# Engineering an antibody Fv against a Rhizobacter Rap1a domain protein

The target was the Rap1a immunity protein domain-containing protein from Rhizobacter sp. Root404, possibly just one domain of it.

Target sequence (residues cited without a prefix): MHTNFDVESMIKNQIAAAIALLASNAVHAGFITGNELHDMYDKAPAHATAYVLGVFDTYATMRSCYVPSGVTGAQVSDVVRAFLKASPAVRHKPANELVRAISEEAWPCYGKKYEYPPYVPPK

Starting Fv (heavy chain H: and light chain L:, each numbered sequentially): VH: EVQLLESGGGLVQPGGSLRLSCAVSGIPLKVISINWVRQAPGKGLEWIGIIRLVGTTHYATWAKGRFTISRDNSKNTVYLQMNSLRAEDTAVYYCARMSRITIDGSTIQLWGQGTLVTVSS VL: DIQMTQSPSSVSASVGDRVTITCQSSPSNDELPLSWYQQKPGKAPKLLIYEADTLESGVPSRFSGSGSGTDFTLTISSLQPEDFATYYCGGYDGRNLWTTFGGGTKVEIK

All structures and binding outcomes here were predicted by computation, and none came from an assay.

## Round 1

Valine went in place of H:Ile101 and phenylalanine in place of L:Leu97. The resulting complex was predicted to hold together less tightly than the starting one.

In CDR-H3, H:Ile101 had nestled against Phe83, Val90, Ala101 and Ile102, a hydrophobic patch on the target's helices. Valine, a carbon shorter, reached only Val90. The CDR-L3 phenylalanine kept leucine's contact with Pro108 and added Tyr110 and Tyr114. Lost helical packing may have outweighed that gain, and neither swap was kept.

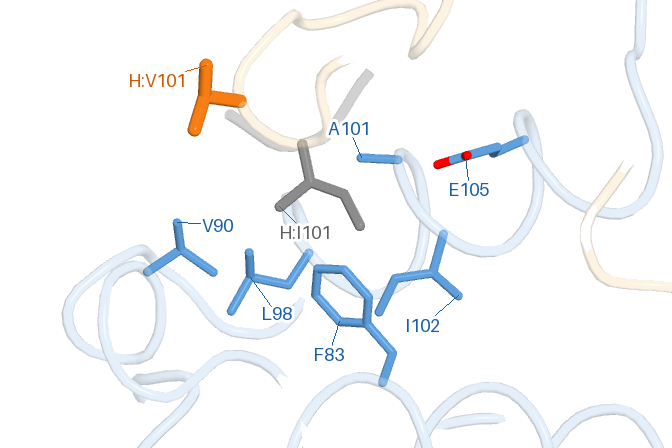
Valine in place of H:Ile101 near Phe83, Val90, Ala101 and Ile102, with the old side chain gray, the new one orange and target residues blue. Dashes in these pictures mark polar contacts in a single prediction; the text follows the consensus of the predictions, so the two can differ.

## Round 2

This form had arginine in place of H:His58, serine in place of H:Thr102 and serine in place of L:Gly94. It was predicted to grip the target less tightly than the starting design.

Neither residue at H:58 engaged the target steadily. H:Ser102 lost threonine's faint touch on Val90, and L:Ser94 grazed Cys109 where glycine had grazed Gly111. Such marginal changes did not explain the drop.

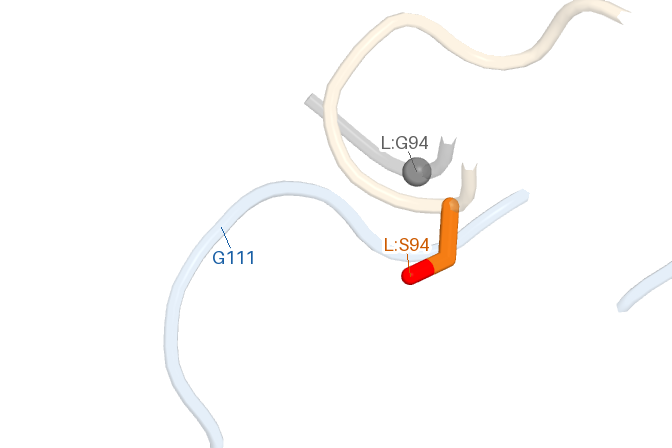
Serine in place of L:Gly94, with the target's Gly111.

## Round 3

With glutamate in place of H:Met98, serine in place of H:Thr102 and aspartate in place of H:Gly105, predicted binding was lower, so the starting design stayed.

H:Glu98 brushed the target's Glu105 as methionine had, but brought a negative charge toward another, a possible penalty. H:Ser102 and H:Asp105 made no steady contact. Elsewhere, H:Val54 picked up Val79, while H:Ser33 stopped packing against Glu105.

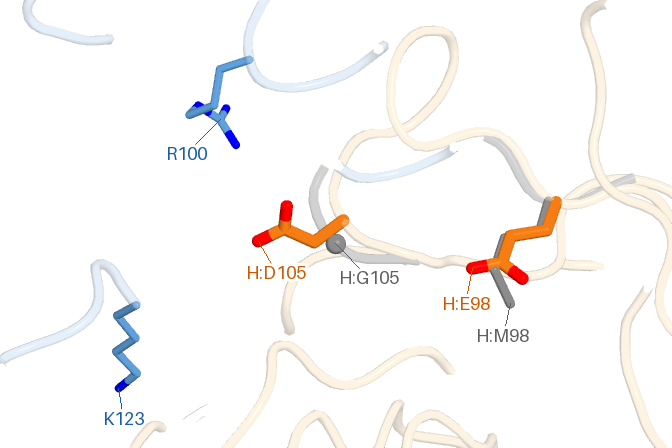
Glutamate in place of H:Met98 and aspartate in place of H:Gly105, with the target's Arg100 and Lys123.

## Round 4

Given histidine in place of H:Ser33, lysine in place of H:Ser99 and serine in place of L:Gly94, the binder was expected to bind far less strongly than the starting design.

No reliable bound arrangement emerged, leaving the new contacts unknown. H:Ser33 in CDR-H1 had hydrogen-bonded to Glu105, and H:Ser99 had lain at that residue's edge. Lysine can pair with glutamate, but larger side chains may simply not have fitted there.

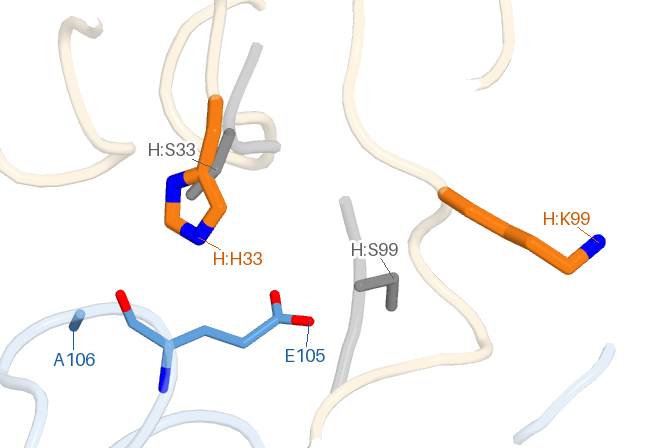
Histidine in place of H:Ser33 and lysine in place of H:Ser99, with Glu105 and Ala106.

## Round 5

Phenylalanine went in place of H:Leu53, glycine in place of H:Ile101 and serine in place of H:Thr102. The predicted complex was much weaker than the starting one.

The binder's position on the target could not be trusted. Glycine removed the side chain that had covered the Phe83 patch, while phenylalanine added bulk where CDR-H2 had rested on Glu105 and Ala106. Either could have been responsible.

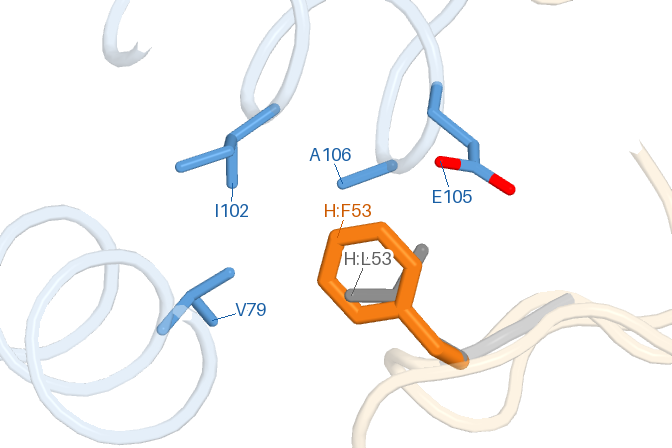
Phenylalanine in place of H:Leu53, with Val79, Ile102, Glu105 and Ala106.

## Round 6

The form with isoleucine in place of L:Arg95 and phenylalanine in place of L:Leu97 had a looser predicted grip than the starting design.

L:Ile95 gave up arginine's light touch on Tyr110. L:Phe97 spread over Pro108, Cys109 and Tyr110, and H:Leu53 gained Ile102. The added packing left the decline unexplained, and both swaps were dropped.

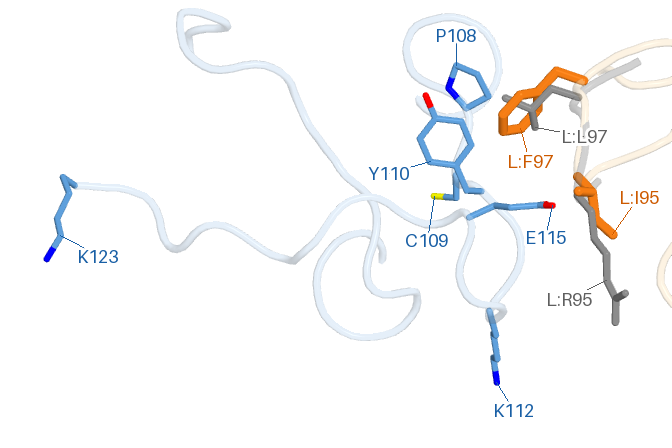
Isoleucine in place of L:Arg95 and phenylalanine in place of L:Leu97, with Pro108, Cys109 and Tyr110.

## Round 7

For serine in place of L:Gly94 and tyrosine in place of L:Arg95, predicted binding was higher. Both swaps were carried forward in the best design so far.

L:Ser94 now hydrogen-bonded to the backbone of Gly111, including through its own backbone, and L:Tyr95 packed against the same residue. With no side chain, a loop glycine leaves its backbone open to this kind of approach. H:Ile103 also gained Lys93 and Ala101. The serine had appeared in weaker variants too, so its value may have depended on its neighbours.

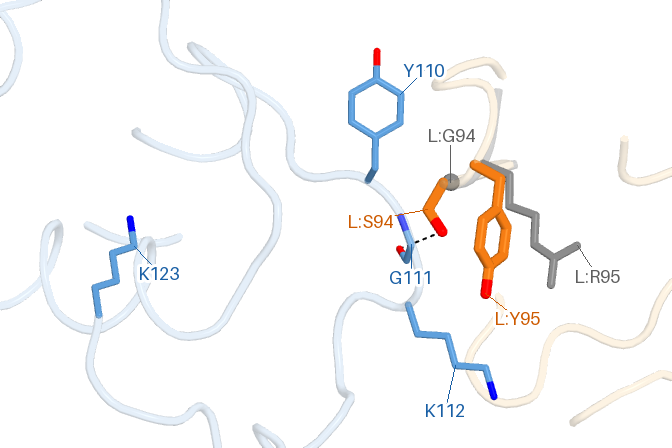
Serine in place of L:Gly94 and tyrosine in place of L:Arg95, with Tyr110, Gly111 and Lys112.

## Round 8

With phenylalanine in place of H:Ile27, arginine in place of H:Ser33 and leucine in place of H:Arg100, the binder was predicted to bind far less strongly than the best design so far.

The model found no convincing way to seat it. H:Ile27 had only skimmed Ala86, but H:Ser33 had hydrogen-bonded to Glu105 and H:Arg100 had leaned on Phe83. As in round 4, crowding at H:33 was plausible but unproven.

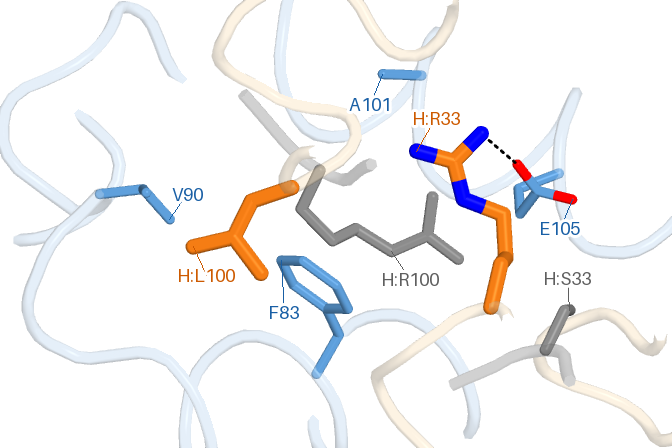
Arginine in place of H:Ser33 and leucine in place of H:Arg100, with Phe83, Val90, Ala101 and Glu105.

## Round 9

Phenylalanine went in place of H:Leu53, aspartate in place of H:Gln109 and leucine in place of L:Glu31. The complex was predicted to be much less tight than with the best design so far.

H:Phe53 added Val79, Phe83 and Ile102 to leucine's contacts. However, H:Ser33 lost its backbone hydrogen bond and packing with Glu105, and H:Val54 lost Trp107, suggesting that the ring had displaced its neighbours. In CDR-L1, L:Leu31 also let go of Tyr114. H:109 had no steady contact either way.

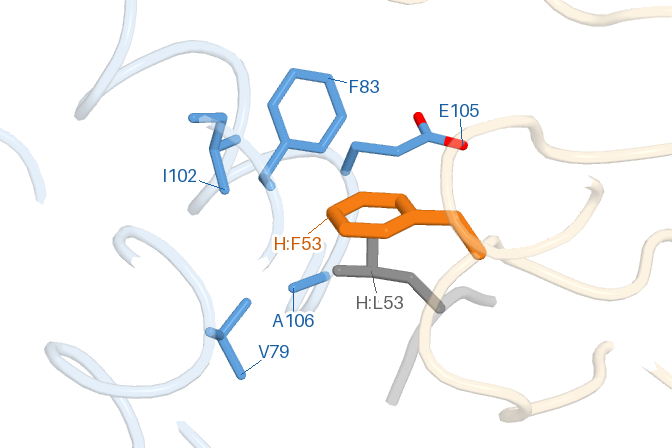
Phenylalanine in place of H:Leu53, with Val79, Phe83, Ile102, Glu105 and Ala106.

## Round 10

The form carrying methionine in place of H:Gln109 and isoleucine in place of L:Trp98 was modelled as gripping less tightly than the best design so far.

Neither position held the target before or after. Yet H:Ile103 lost Lys93 and Ala101, while H:Leu53 gained Ile102 and L:Glu31 gained Lys112. The effect was presumably indirect, perhaps through altered support for the binding loops.

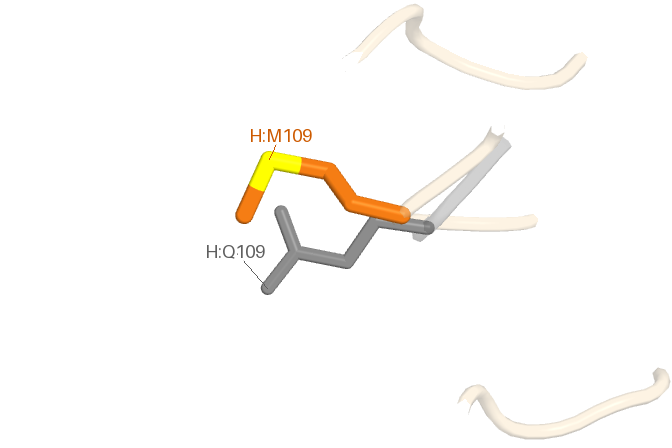
Methionine in place of H:Gln109, with no target residue near enough to draw.

## Round 11

For glycine in place of H:Ile27, asparagine in place of H:Leu53 and lysine in place of H:Asp104, computed binding fell below that of the best design so far.

H:Asn53 still met Glu105 and Ala106, although a polar amide probably suited the alanine less well. H:Gly27 lost a slight contact with Ala86, and H:Lys104 lost aspartate's slight contacts with Arg100, Ala101 and Glu104. L:Ser94 also dropped a hydrogen bond to Gly111.

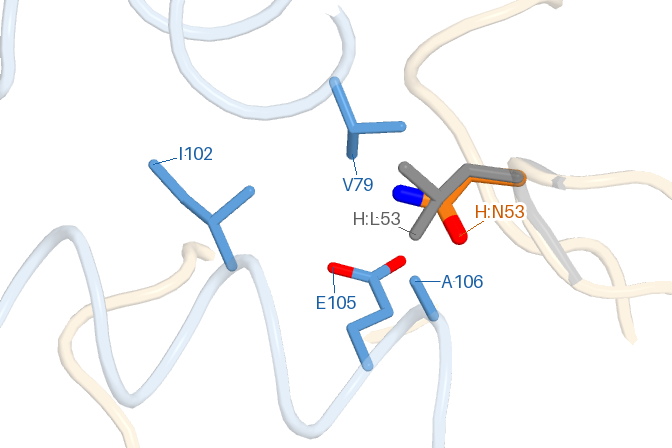
Asparagine in place of H:Leu53, with Val79, Ile102, Glu105 and Ala106.

## Round 12

Given asparagine in place of H:Ser33, serine in place of H:Thr102 and histidine in place of H:Ile108, the binder was predicted to bind more strongly. It became the best design so far, keeping all three swaps.

H:Asn33 hydrogen-bonded to both the side chain and backbone of Glu105, a job that suits a compact amide. H:Ser102 just reached Val90, and H:His108 made no steady contact. The binder shifted, letting H:Ser99 hydrogen-bond to Glu105, H:Leu53 reach Val79 and H:Ile101 pack on Phe83. Meanwhile H:Arg100 left Phe83, and H:Ile103 left Lys93 and Ala101. Better pairing around Glu105 was a likely contributor, though no swap was tested alone.

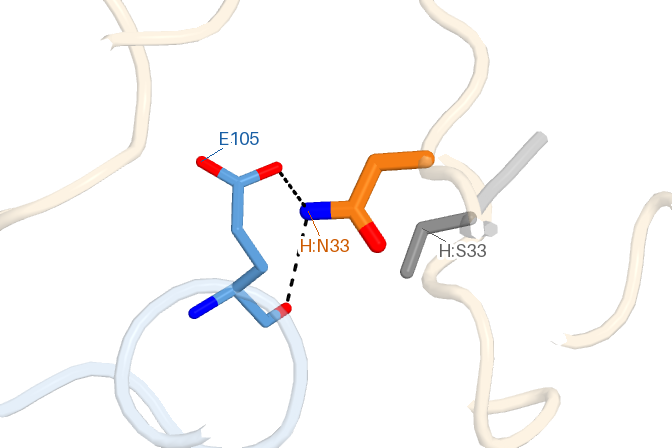
Asparagine in place of H:Ser33, with Glu105.

## Round 13

Tyrosine went in place of both H:Lys30 and H:Leu53. The predicted complex was far weaker than with the best design so far.

H:Tyr30 packed on Ala82, which lysine had only grazed. H:Tyr53 kept leucine's contacts and hydrogen-bonded to the backbone of Ile102, and H:Arg100 gained a backbone hydrogen bond to Glu105. But the binder moved, and H:Asn33 lost its packing on Glu105. As in round 9, a ring at H:53 may have disturbed the nearby fit.

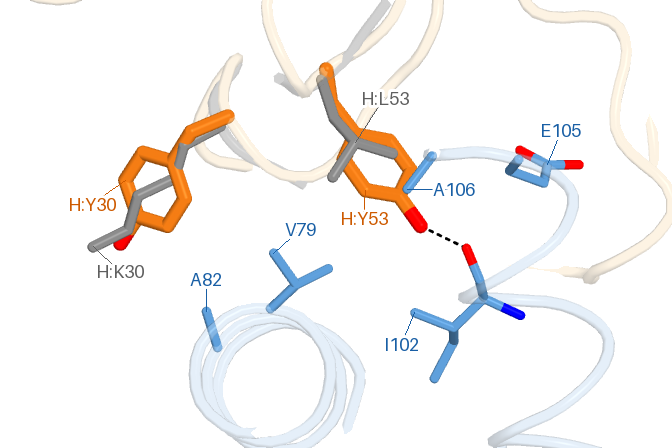
Tyrosine in place of H:Lys30 and H:Leu53, with Val79, Ala82, Ile102, Glu105 and Ala106.

## Round 14

The form with leucine in place of H:Asp104 and phenylalanine in place of L:Leu97 was predicted to grip about as tightly as the best design so far, and was not kept.

H:Leu104 packed on Phe83, Ala101 and Glu105, where aspartate had only brushed Ala89. L:Phe97 added Pro108 and Cys109 to Tyr110. As the binder shifted, H:Pro28, H:Ile101 and H:Ile103 gained contacts with Ala86, Glu104 and Lys93 respectively, but H:Ile101 lost Phe83. The leucine may merely have taken over isoleucine's job.

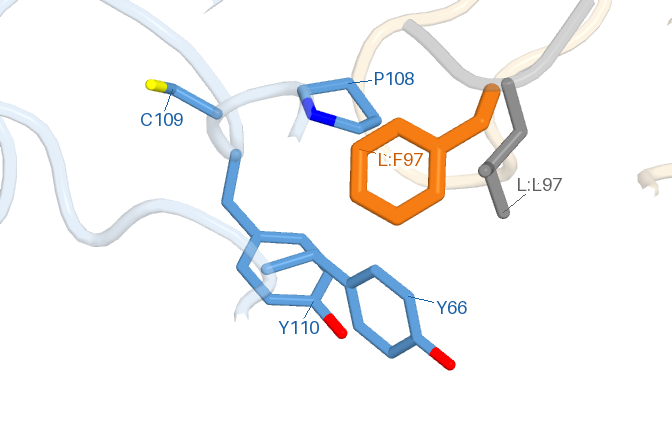
Phenylalanine in place of L:Leu97, with Tyr66, Pro108, Cys109 and Tyr110.

## Round 15

With leucine in place of L:Glu31 and arginine in place of L:Tyr95, predicted binding held roughly steady, and the best design so far stayed.

L:Leu31 lost glutamate's salt bridge to Arg63. L:Arg95 brushed only Tyr110, whereas tyrosine had also skimmed Glu104, Cys109 and Gly111. The binder shifted again, and neither the salt bridge nor the tyrosine appeared essential in this setting.

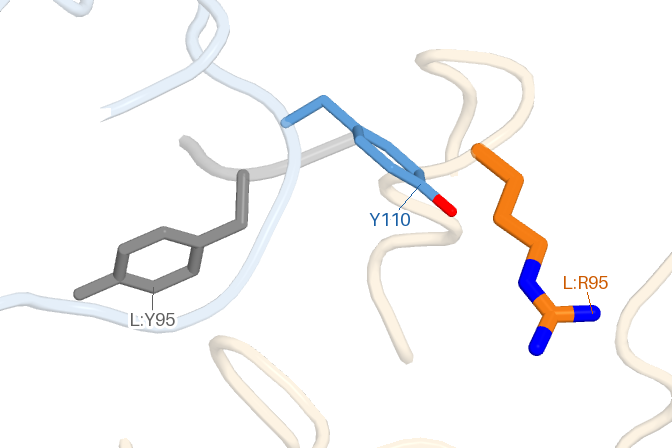
Arginine in place of L:Tyr95, with Tyr110, and the old binder laid onto the new pose.

## What this target wanted from a binder

The overall best design came from round 12, with a confidently modelled interface and far stronger predicted binding than the start. It carried H:Asn33, H:Ser102, H:His108, L:Ser94 and L:Tyr95.

Final sequence: VH: EVQLLESGGGLVQPGGSLRLSCAVSGIPLKVININWVRQAPGKGLEWIGIIRLVGTTHYATWAKGRFTISRDNSKNTVYLQMNSLRAEDTAVYYCARMSRISIDGSTHQLWGQGTLVTVSS VL: DIQMTQSPSSVSASVGDRVTITCQSSPSNDELPLSWYQQKPGKAPKLLIYEADTLESGVPSRFSGSGSGTDFTLTISSLQPEDFATYYCGGYDSYNLWTTFGGGTKVEIK

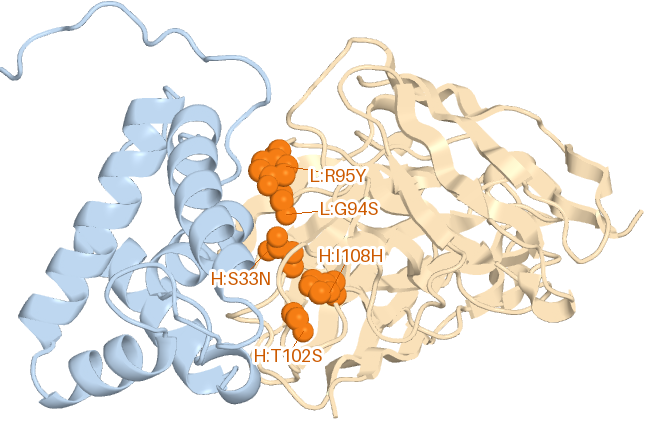
The whole final complex, with the target pale blue, the binder pale orange and side chains that differ from the start as orange spheres.

The predictions favored compact polar groups around Glu105, from H:Asn33 and H:Ser99, with H:Arg52 bonding to its backbone. They favored branched hydrophobic side chains on the helices: H:Val31 on Ala82, Phe83 and Ala86, H:Ile101 on Phe83 and Ala101, H:Leu53 on Val79 and Ala106, and H:Val54 on Ala106 and Trp107.

H:Arg100 formed a salt bridge with Glu104, despite lying near the target's own Arg100. The light chain looked more tolerant: L:Leu97 rested on Tyr110, and L:Glu31 made an apparently dispensable salt bridge with Arg63.

The predictions disfavored variants with histidine or arginine at H:33, a ring or asparagine at H:53, or a smaller residue at H:101, though these swaps always came with others. Extra aromatic contacts at H:53 or L:97 never accompanied a predicted gain, so preserving the fit around Glu105 looked more useful than adding bulk.